Q: What surface of the target does this binder cover?

A: The target is an integrase from Enterococcus cecorum, possibly just one domain of it. The binder, a nanobody, covers a patch of helices, strands and loops that mixes hydrophobic and charged side chains. All structures and binding effects here are predicted by computation, not measured in a laboratory.

Q: Here are the sequences, numbered sequentially along each chain rather than by an antibody scheme.

Target: MLIKKSEFLRRYGPRDTPMSPSTYHRRMKALKETPFFSDAYQEVTSNEVYIDTEMYDEYIRWRSHNRRKGTKYIEPLEWLKGVRK

Starting nanobody: EVQLVESGGGLVQPGGSLRLSCAASGFTSDLSIESWVRQAPGKGLEWIGRILLGQWTAYNPSLKSLVTISRDNSKNTLYLQMNSLRAEDTATYYCARGDGSRPINLFPLGGMDYWGQGTTVTVSS

Predicted starting complex, target first:
């Protein structure tokens, strides 16, 4: 589901606190650099951004898996193909 | 060799429903983002929604309650179900397909490599 940036900041911030601007920029930069998952970030204008929360949540799971010590890296496409039917 | 063909357009009364089809042929890859896009007379392109890898749907927020995208893999056919149609839904409707190995922008549209010729939907009383 696509939600506006303002709603994303409220939902994905720490402990019911909105995500800070610096954290947001860092996370969106990483998202936009990741093949397939970058489709979660949709900029209509410089100040109107939508984020696909289903894709973003899956991006977080994918990144967490690949960063865990001892796991083999899985490409984004291979991951997405394996998650659902 | 590669072809997308939309069908199912026509005249429909306000409040009605319509299902559009997009038959695909000549594609050899299962790596795809498939979209529906429309263009009202005298207007720019408006993205309706996409389905990634046949599973990951996203819709234009202004249309999400009115449309459903689905796919029949056995027929290599993409569908757009539209409900509660109004005069402002009068448009030419296109399906489009991209290679999912590249970034795709949905606003504004970018990264769609293949387009159908379109099917016209007219909503009029």
């Amino acid at each position: 589901m696509l939600i506006k940036k303002s709603e994303f900041l409220r939902r994905y911030g720490p402990r019911d606190t909105p995500m800070s601007p610096s954290t947001y920029h860092r996370r969106m930069k990483a998202l936009k650099e990741t093949p397939f998952f970058s489709d979660a970030y949709q900029e209509v204008t410089s100040n109107e951004v939508y984020i696909d929360t289903e894709m973003y949540d899956e991006y977080i799971r994918w990144r967490s898996h690949n960063r865990r010590k001892g796991t083999k890296y899985i490409e984004p496409l291979e991951w997405l193909k394996g998650v659902r039917k | 060799e590669v072809q997308l063909v939309e069908s199912g357009g026509g005249l429909v009364q306000p409040g009605g429903s319509l299902r559009l089809s997009c038959a695909a042929s000549g594609f050899t890859s299962d790596l795809s983002i498939e979209s529906w896009v429309r263009q009202a007379p005298g207007k720019g392109l408006e993205w309706i929604g996409r389905i990634l890898l046949g599973q990951w749907t996203a819709y234009n927020p202004s249309l999400k309650s009115l449309v459903t995208i689905s796919r029949d893999n056995s027929k290599n056919t993409l569908y757009l179900q539209m409900n509660s149609l109004r005069a402002e839904d009068t448009a030419t409707y296109y399906c489009a397909r991209g290679d999912g190995s590249r970034p795709i922008n949905l606003f504004p549209l970018g990264g769609m490599d293949y387009w159908g010729q379109g099917t016209t939907v007219t909503v009029s009383s």

What comes of changing glutamine 55 to isoleucine and tryptophan 56 to serine, in the binder's CDR2?

A: Predicted affinity falls. Trp56 lies against target Met55, Glu58, Leu80 and Val83. Serine keeps Met55 and hydrogen-bonds to target Asp52 and Glu54, while Ile55 takes over some hydrophobic contacts. The pose shifts, and the new contacts apparently cannot make up for the large ring.

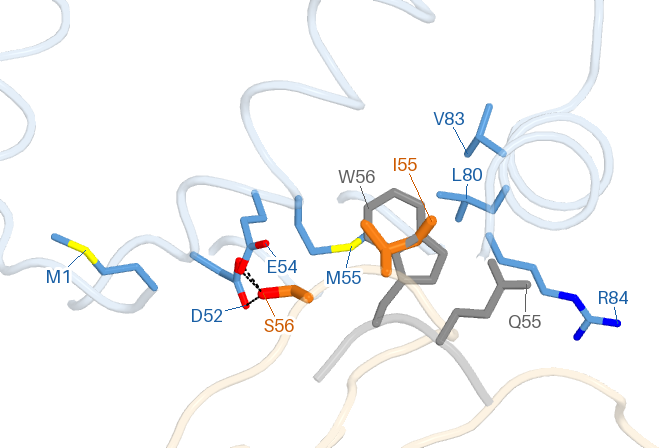
Glutamine 55 to isoleucine and tryptophan 56 to serine near target Met55 and Leu80, with old side chains gray, new ones orange and target residues blue. Each close-up shows one of several predicted models, with close polar atoms joined by dashes; only those that persist from model to model count as bonds in the text.

Q: And aspartate 30 to tyrosine, in CDR1?

A: Predicted affinity holds about level. A salt bridge to target Lys81 disappears with no steady contact replacing it, suggesting that this charge pair contributes little.

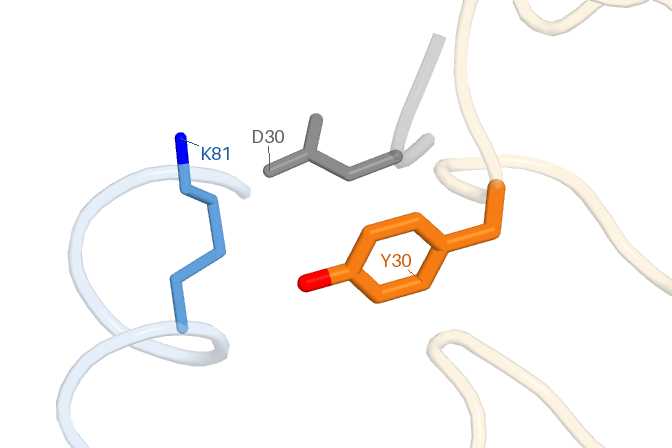
Aspartate 30 to tyrosine, beside target Lys81.

Q: What about leucine 53 to alanine, in CDR2?

A: The replacement is computed to be favorable, and this candidate becomes the current lead. Leucine touches target Leu77 and Leu80, whereas alanine meets Leu80 and Lys81. Binder Leu52 gains contacts, and binder Gln55 hydrogen-bonds to the backbone of target Leu80, so the smaller side chain may let the loop settle closer.

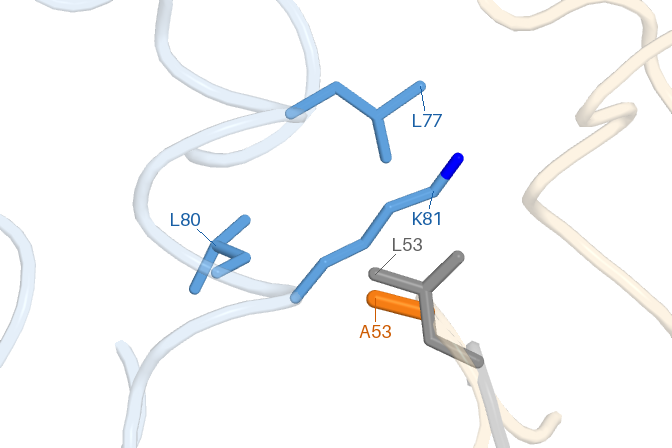
Leucine 53 to alanine, with target Leu77, Leu80 and Lys81.

Q: How about arginine 50 to lysine and tryptophan 56 to lysine in CDR2, with proline 103 to arginine in CDR3?

A: The predicted loss is large, and no reliable pose emerges. In the current lead, Arg50 forms salt bridges with target Asp39 and Asp52, Trp56 covers the patch around target Met55, and Pro103 only grazes target Ser38. Lysine offers neither arginine's forked head nor tryptophan's flat ring, though the three effects cannot be separated.

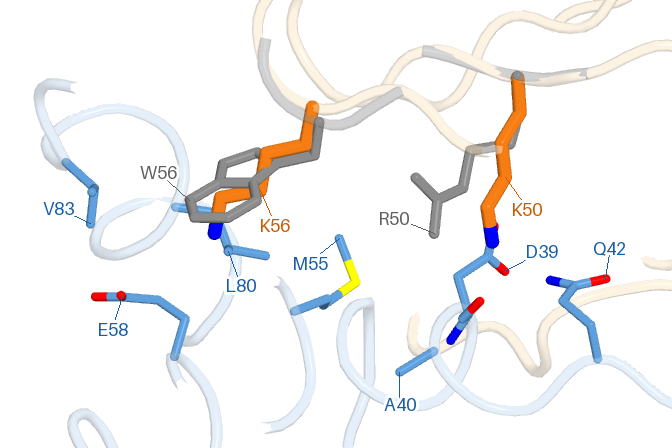
Arginine 50 to lysine and tryptophan 56 to lysine, overlaid on the earlier pose near target Asp39 and Met55.

Q: What does leucine 109 to proline do in CDR3?

A: It is computed to be roughly neutral. Neither residue has a lasting contact with the target, and the current lead stays.

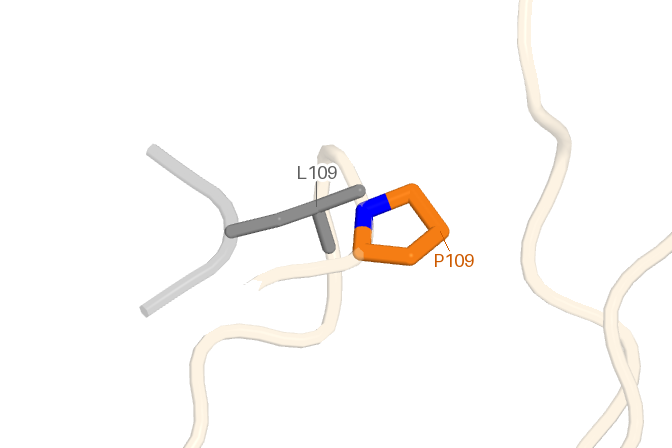
Leucine 109 to proline, with no target residue close enough to draw.

Q: Suppose a candidate combines arginine 50 to asparagine, glutamine 55 to tryptophan and, in CDR3, glycine 100 to isoleucine?

A: It is far inferior by the score and cannot be placed with confidence. Short, neutral asparagine cannot reproduce Arg50's salt bridges. The bulkier residues may also disturb Gln55's hydrogen bonds to the target backbone, or crowd target Phe36, which Gly100 skims.

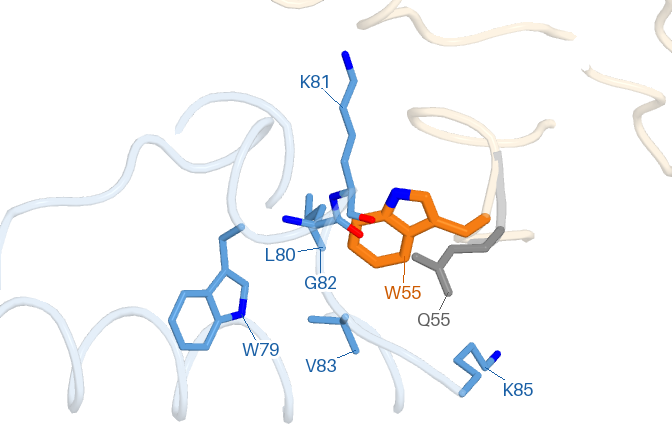
Glutamine 55 to tryptophan, overlaid on the earlier pose near target Leu80, Val83 and Lys85.

Q: And aspartate 30 to glutamine with arginine 50 to alanine?

A: Predicted affinity falls sharply, again without a dependable pose. Both replacements remove charges that form salt bridges. Since the binder tolerates tyrosine at 30, losing Arg50's hold on the target aspartates is the likelier cause.

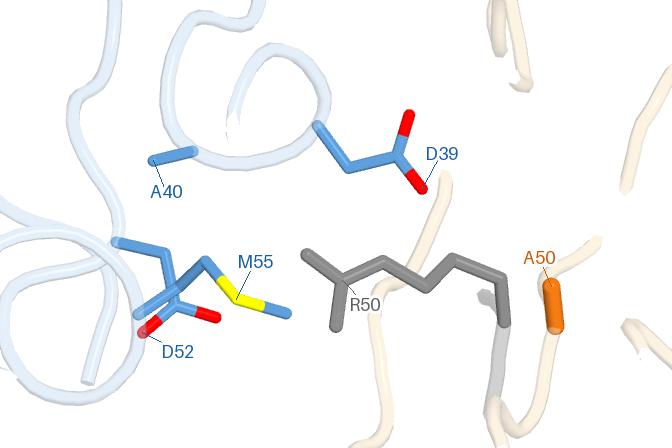
Arginine 50 to alanine, with target Asp39 and Asp52.

Q: What if glycine 98 to alanine accompanies leucine 109 to proline in CDR3?

A: The modelled interaction gets stronger, and both join the current lead. Neither position steadily touches the target before or after, so direct contacts do not explain it. Proline alone changes little, so alanine, by itself or with proline, perhaps steadies the loop.

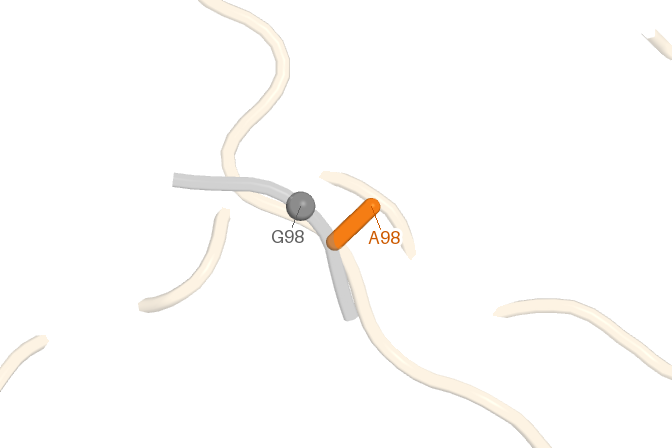
Glycine 98 to alanine, with no target residue near enough to show.

Q: How does tryptophan 56 to asparagine fare alone?

A: It brings a large predicted loss and leaves the pose uncertain. Trp56 spans target Glu54, Met55, Glu58, Leu80, Val83 and Lys85, and hydrogen-bonds to Leu80's backbone. A small amide presumably cannot cover that surface. The serine candidate may suffer less because its Ile55 partly fills in.

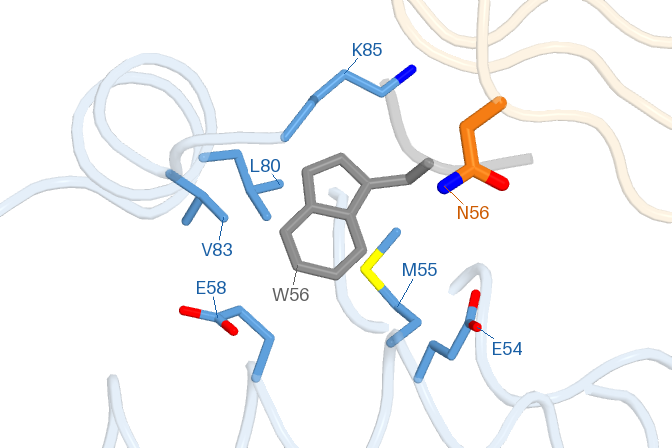
Tryptophan 56 to asparagine, among target Met55, Glu58, Leu80 and Val83.

Q: What about arginine 50 to tyrosine and threonine 57 to glutamine in CDR2, plus serine 101 to glutamate in CDR3?

A: The modelled interaction gets much weaker. Tyrosine merely brushes the two target aspartates that arginine pairs with. Gln57 gains a hydrogen bond to target Lys85, and Glu101 reaches target Pro35 as well as Phe36, but these seem poor compensation for the salt bridges.

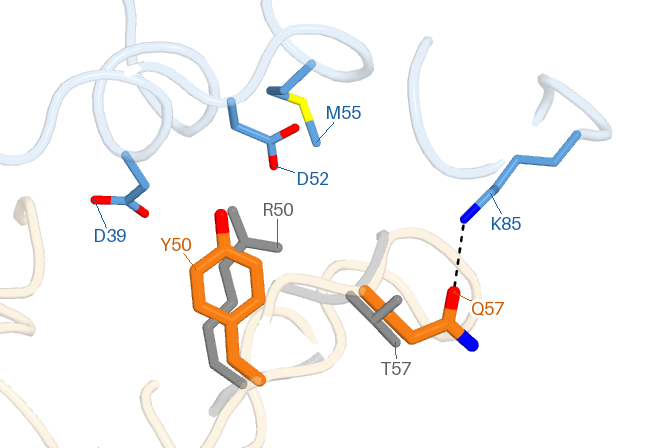
Arginine 50 to tyrosine and threonine 57 to glutamine, with target Asp39, Asp52 and Lys85.

Q: And glycine 100 to leucine with isoleucine 104 to histidine, both in CDR3?

A: The pair is computed to be unfavorable. Histidine hydrogen-bonds to target Asp39, which isoleucine hardly reaches. However, two backbone hydrogen bonds vanish, from binder Gly100 to target Phe36 and from binder Leu106 to target Gln42, which may outweigh the new one.

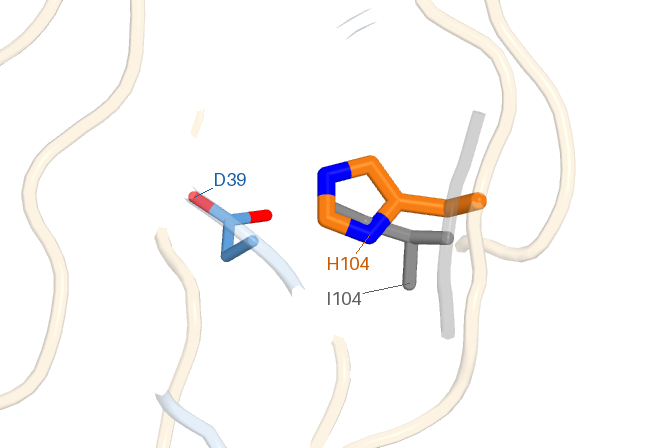
Isoleucine 104 to histidine, beside target Asp39.

Q: What follows from glutamine 55 to isoleucine, tryptophan 56 to tyrosine and, in CDR3, leucine 106 to serine?

A: This candidate is inferior by the score. Tyrosine retains much of tryptophan's packing but loses target Val83, Lys85 and the hydrogen bond to Leu80. Isoleucine gives up glutamine's bonds to the target backbone, while serine trades packing against target Gln42 for polar contacts there and at Asp39. Any of these could contribute.

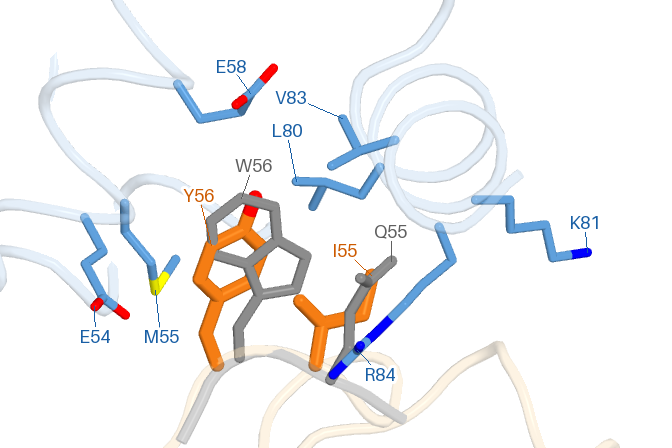
Glutamine 55 to isoleucine and tryptophan 56 to tyrosine, near target Met55, Leu80 and Arg84.

Q: How about threonine 57 to tryptophan, with aspartate 99 to phenylalanine and proline 108 to asparagine in CDR3?

A: Predicted affinity rises, and all three enter the current lead. Like threonine, Trp57 only skims the target, and Phe99 and Asn108 make no steady contact. Binder Phe107 newly meets target Tyr50, so the benefit may be indirect, and no single replacement can take the credit.

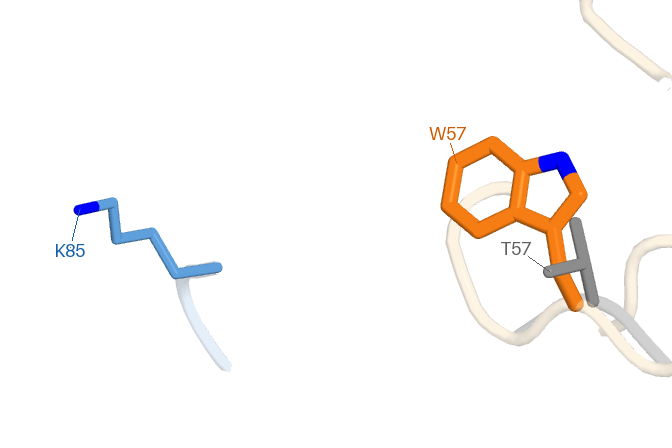
Threonine 57 to tryptophan, near target Lys85.

Q: What does serine 32 to valine do in CDR1?

A: The modelled interaction is essentially unchanged. Valine rests against target Phe36 and Leu77, which serine scarcely reaches, yet the added hydrophobic contact does not displace the current lead.

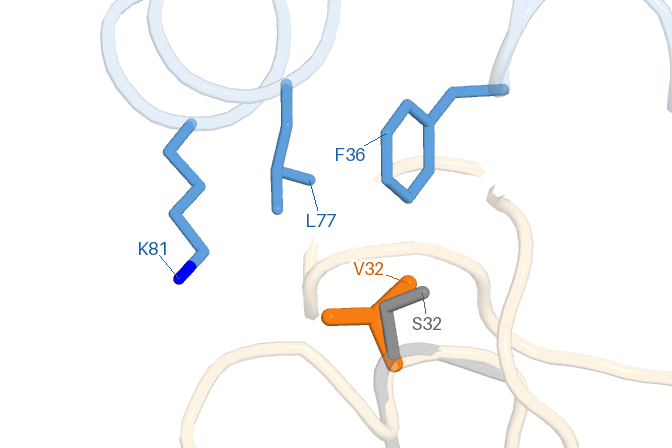
Serine 32 to valine, with target Phe36, Leu77 and Lys81.

Q: And isoleucine 104 to valine?

A: The candidate roughly ties by the score and is not kept. Both residues hydrogen-bond to target Gln42 through their backbone, which probably makes a slightly shorter side chain unimportant.

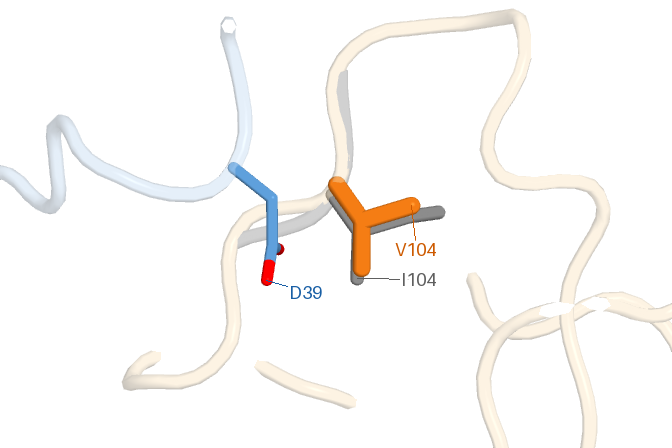
Isoleucine 104 to valine, near target Asp39.

Q: What about serine 101 to valine?

A: There is no clear predicted gain or loss, so serine stays. Either residue sits against target Phe36, and making that contact more hydrophobic appears to add little.

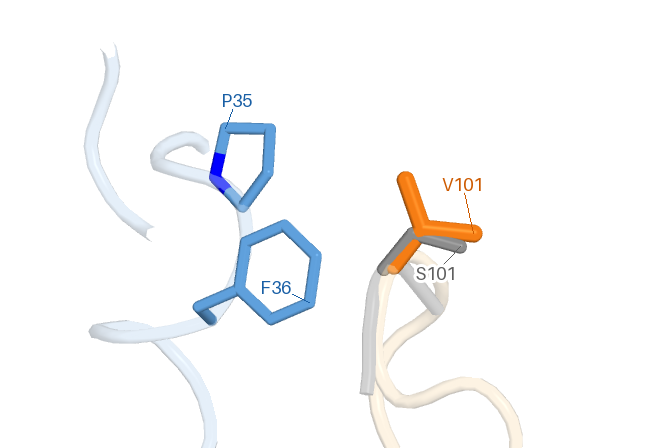
Serine 101 to valine, beside target Pro35 and Phe36.

Q: And glycine 100 to methionine?

A: Predicted affinity falls. Glycine's main-chain hydrogen bond with target Phe36 gives way to a glancing touch. The candidates with leucine or isoleucine here also lose ground, suggesting that the loop needs glycine's small size or flexibility.

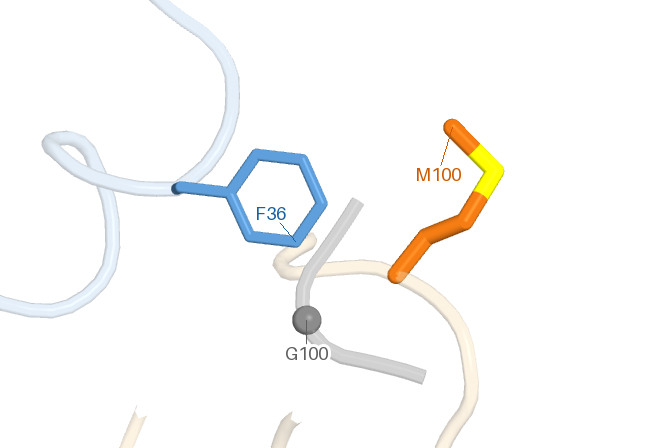
Glycine 100 to methionine, beside target Phe36.

Q: Which candidate ranks highest overall?

A: It carries leucine 53 to alanine, threonine 57 to tryptophan, glycine 98 to alanine, aspartate 99 to phenylalanine, proline 108 to asparagine and leucine 109 to proline. It is far superior to the start by the score, with a confidently predicted interface.

Its sequence: EVQLVESGGGLVQPGGSLRLSCAASGFTSDLSIESWVRQAPGKGLEWIGRILAGQWWAYNPSLKSLVTISRDNSKNTLYLQMNSLRAEDTATYYCARAFGSRPINLFNPGGMDYWGQGTTVTVSS

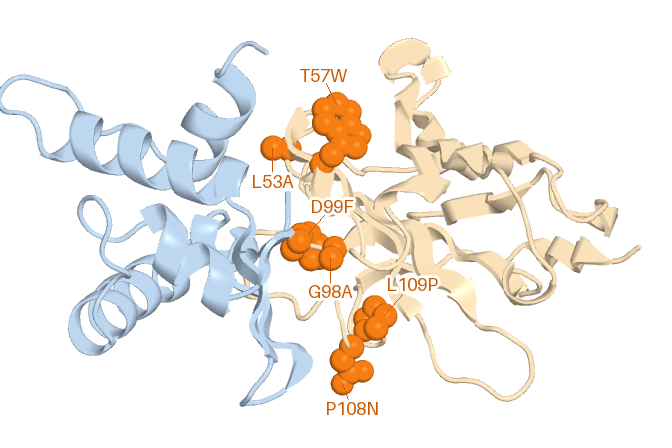
The final complex, with the target pale blue, the binder pale orange and side chains that differ from the start as orange spheres.

Q: So what does this target want from a binder?

A: In CDR2, the predictions favor arginine at 50 to pair with target Asp39 and Asp52, and tryptophan at 56 to cover target Met55, Leu80 and Val83. Nearby, they favor a small alanine at 53, with Gln55 hydrogen-bonding to the target backbone.

In CDR3, the preferred design makes backbone hydrogen bonds from Gly100 to target Phe36, and from Ile104 and Leu106 to target Gln42. Binder Phe107 and the framework's Trp47 and Pro61 together cover target Leu2, Val44 and Tyr50. The combinations of Ala98 with Pro109, and Trp57 with Phe99 and Asn108, are favored despite little direct contact.

The predictions argue against replacing the binder's Arg50 or Trp56, adding bulk at 100, or assuming that extra contacts alone will improve a design.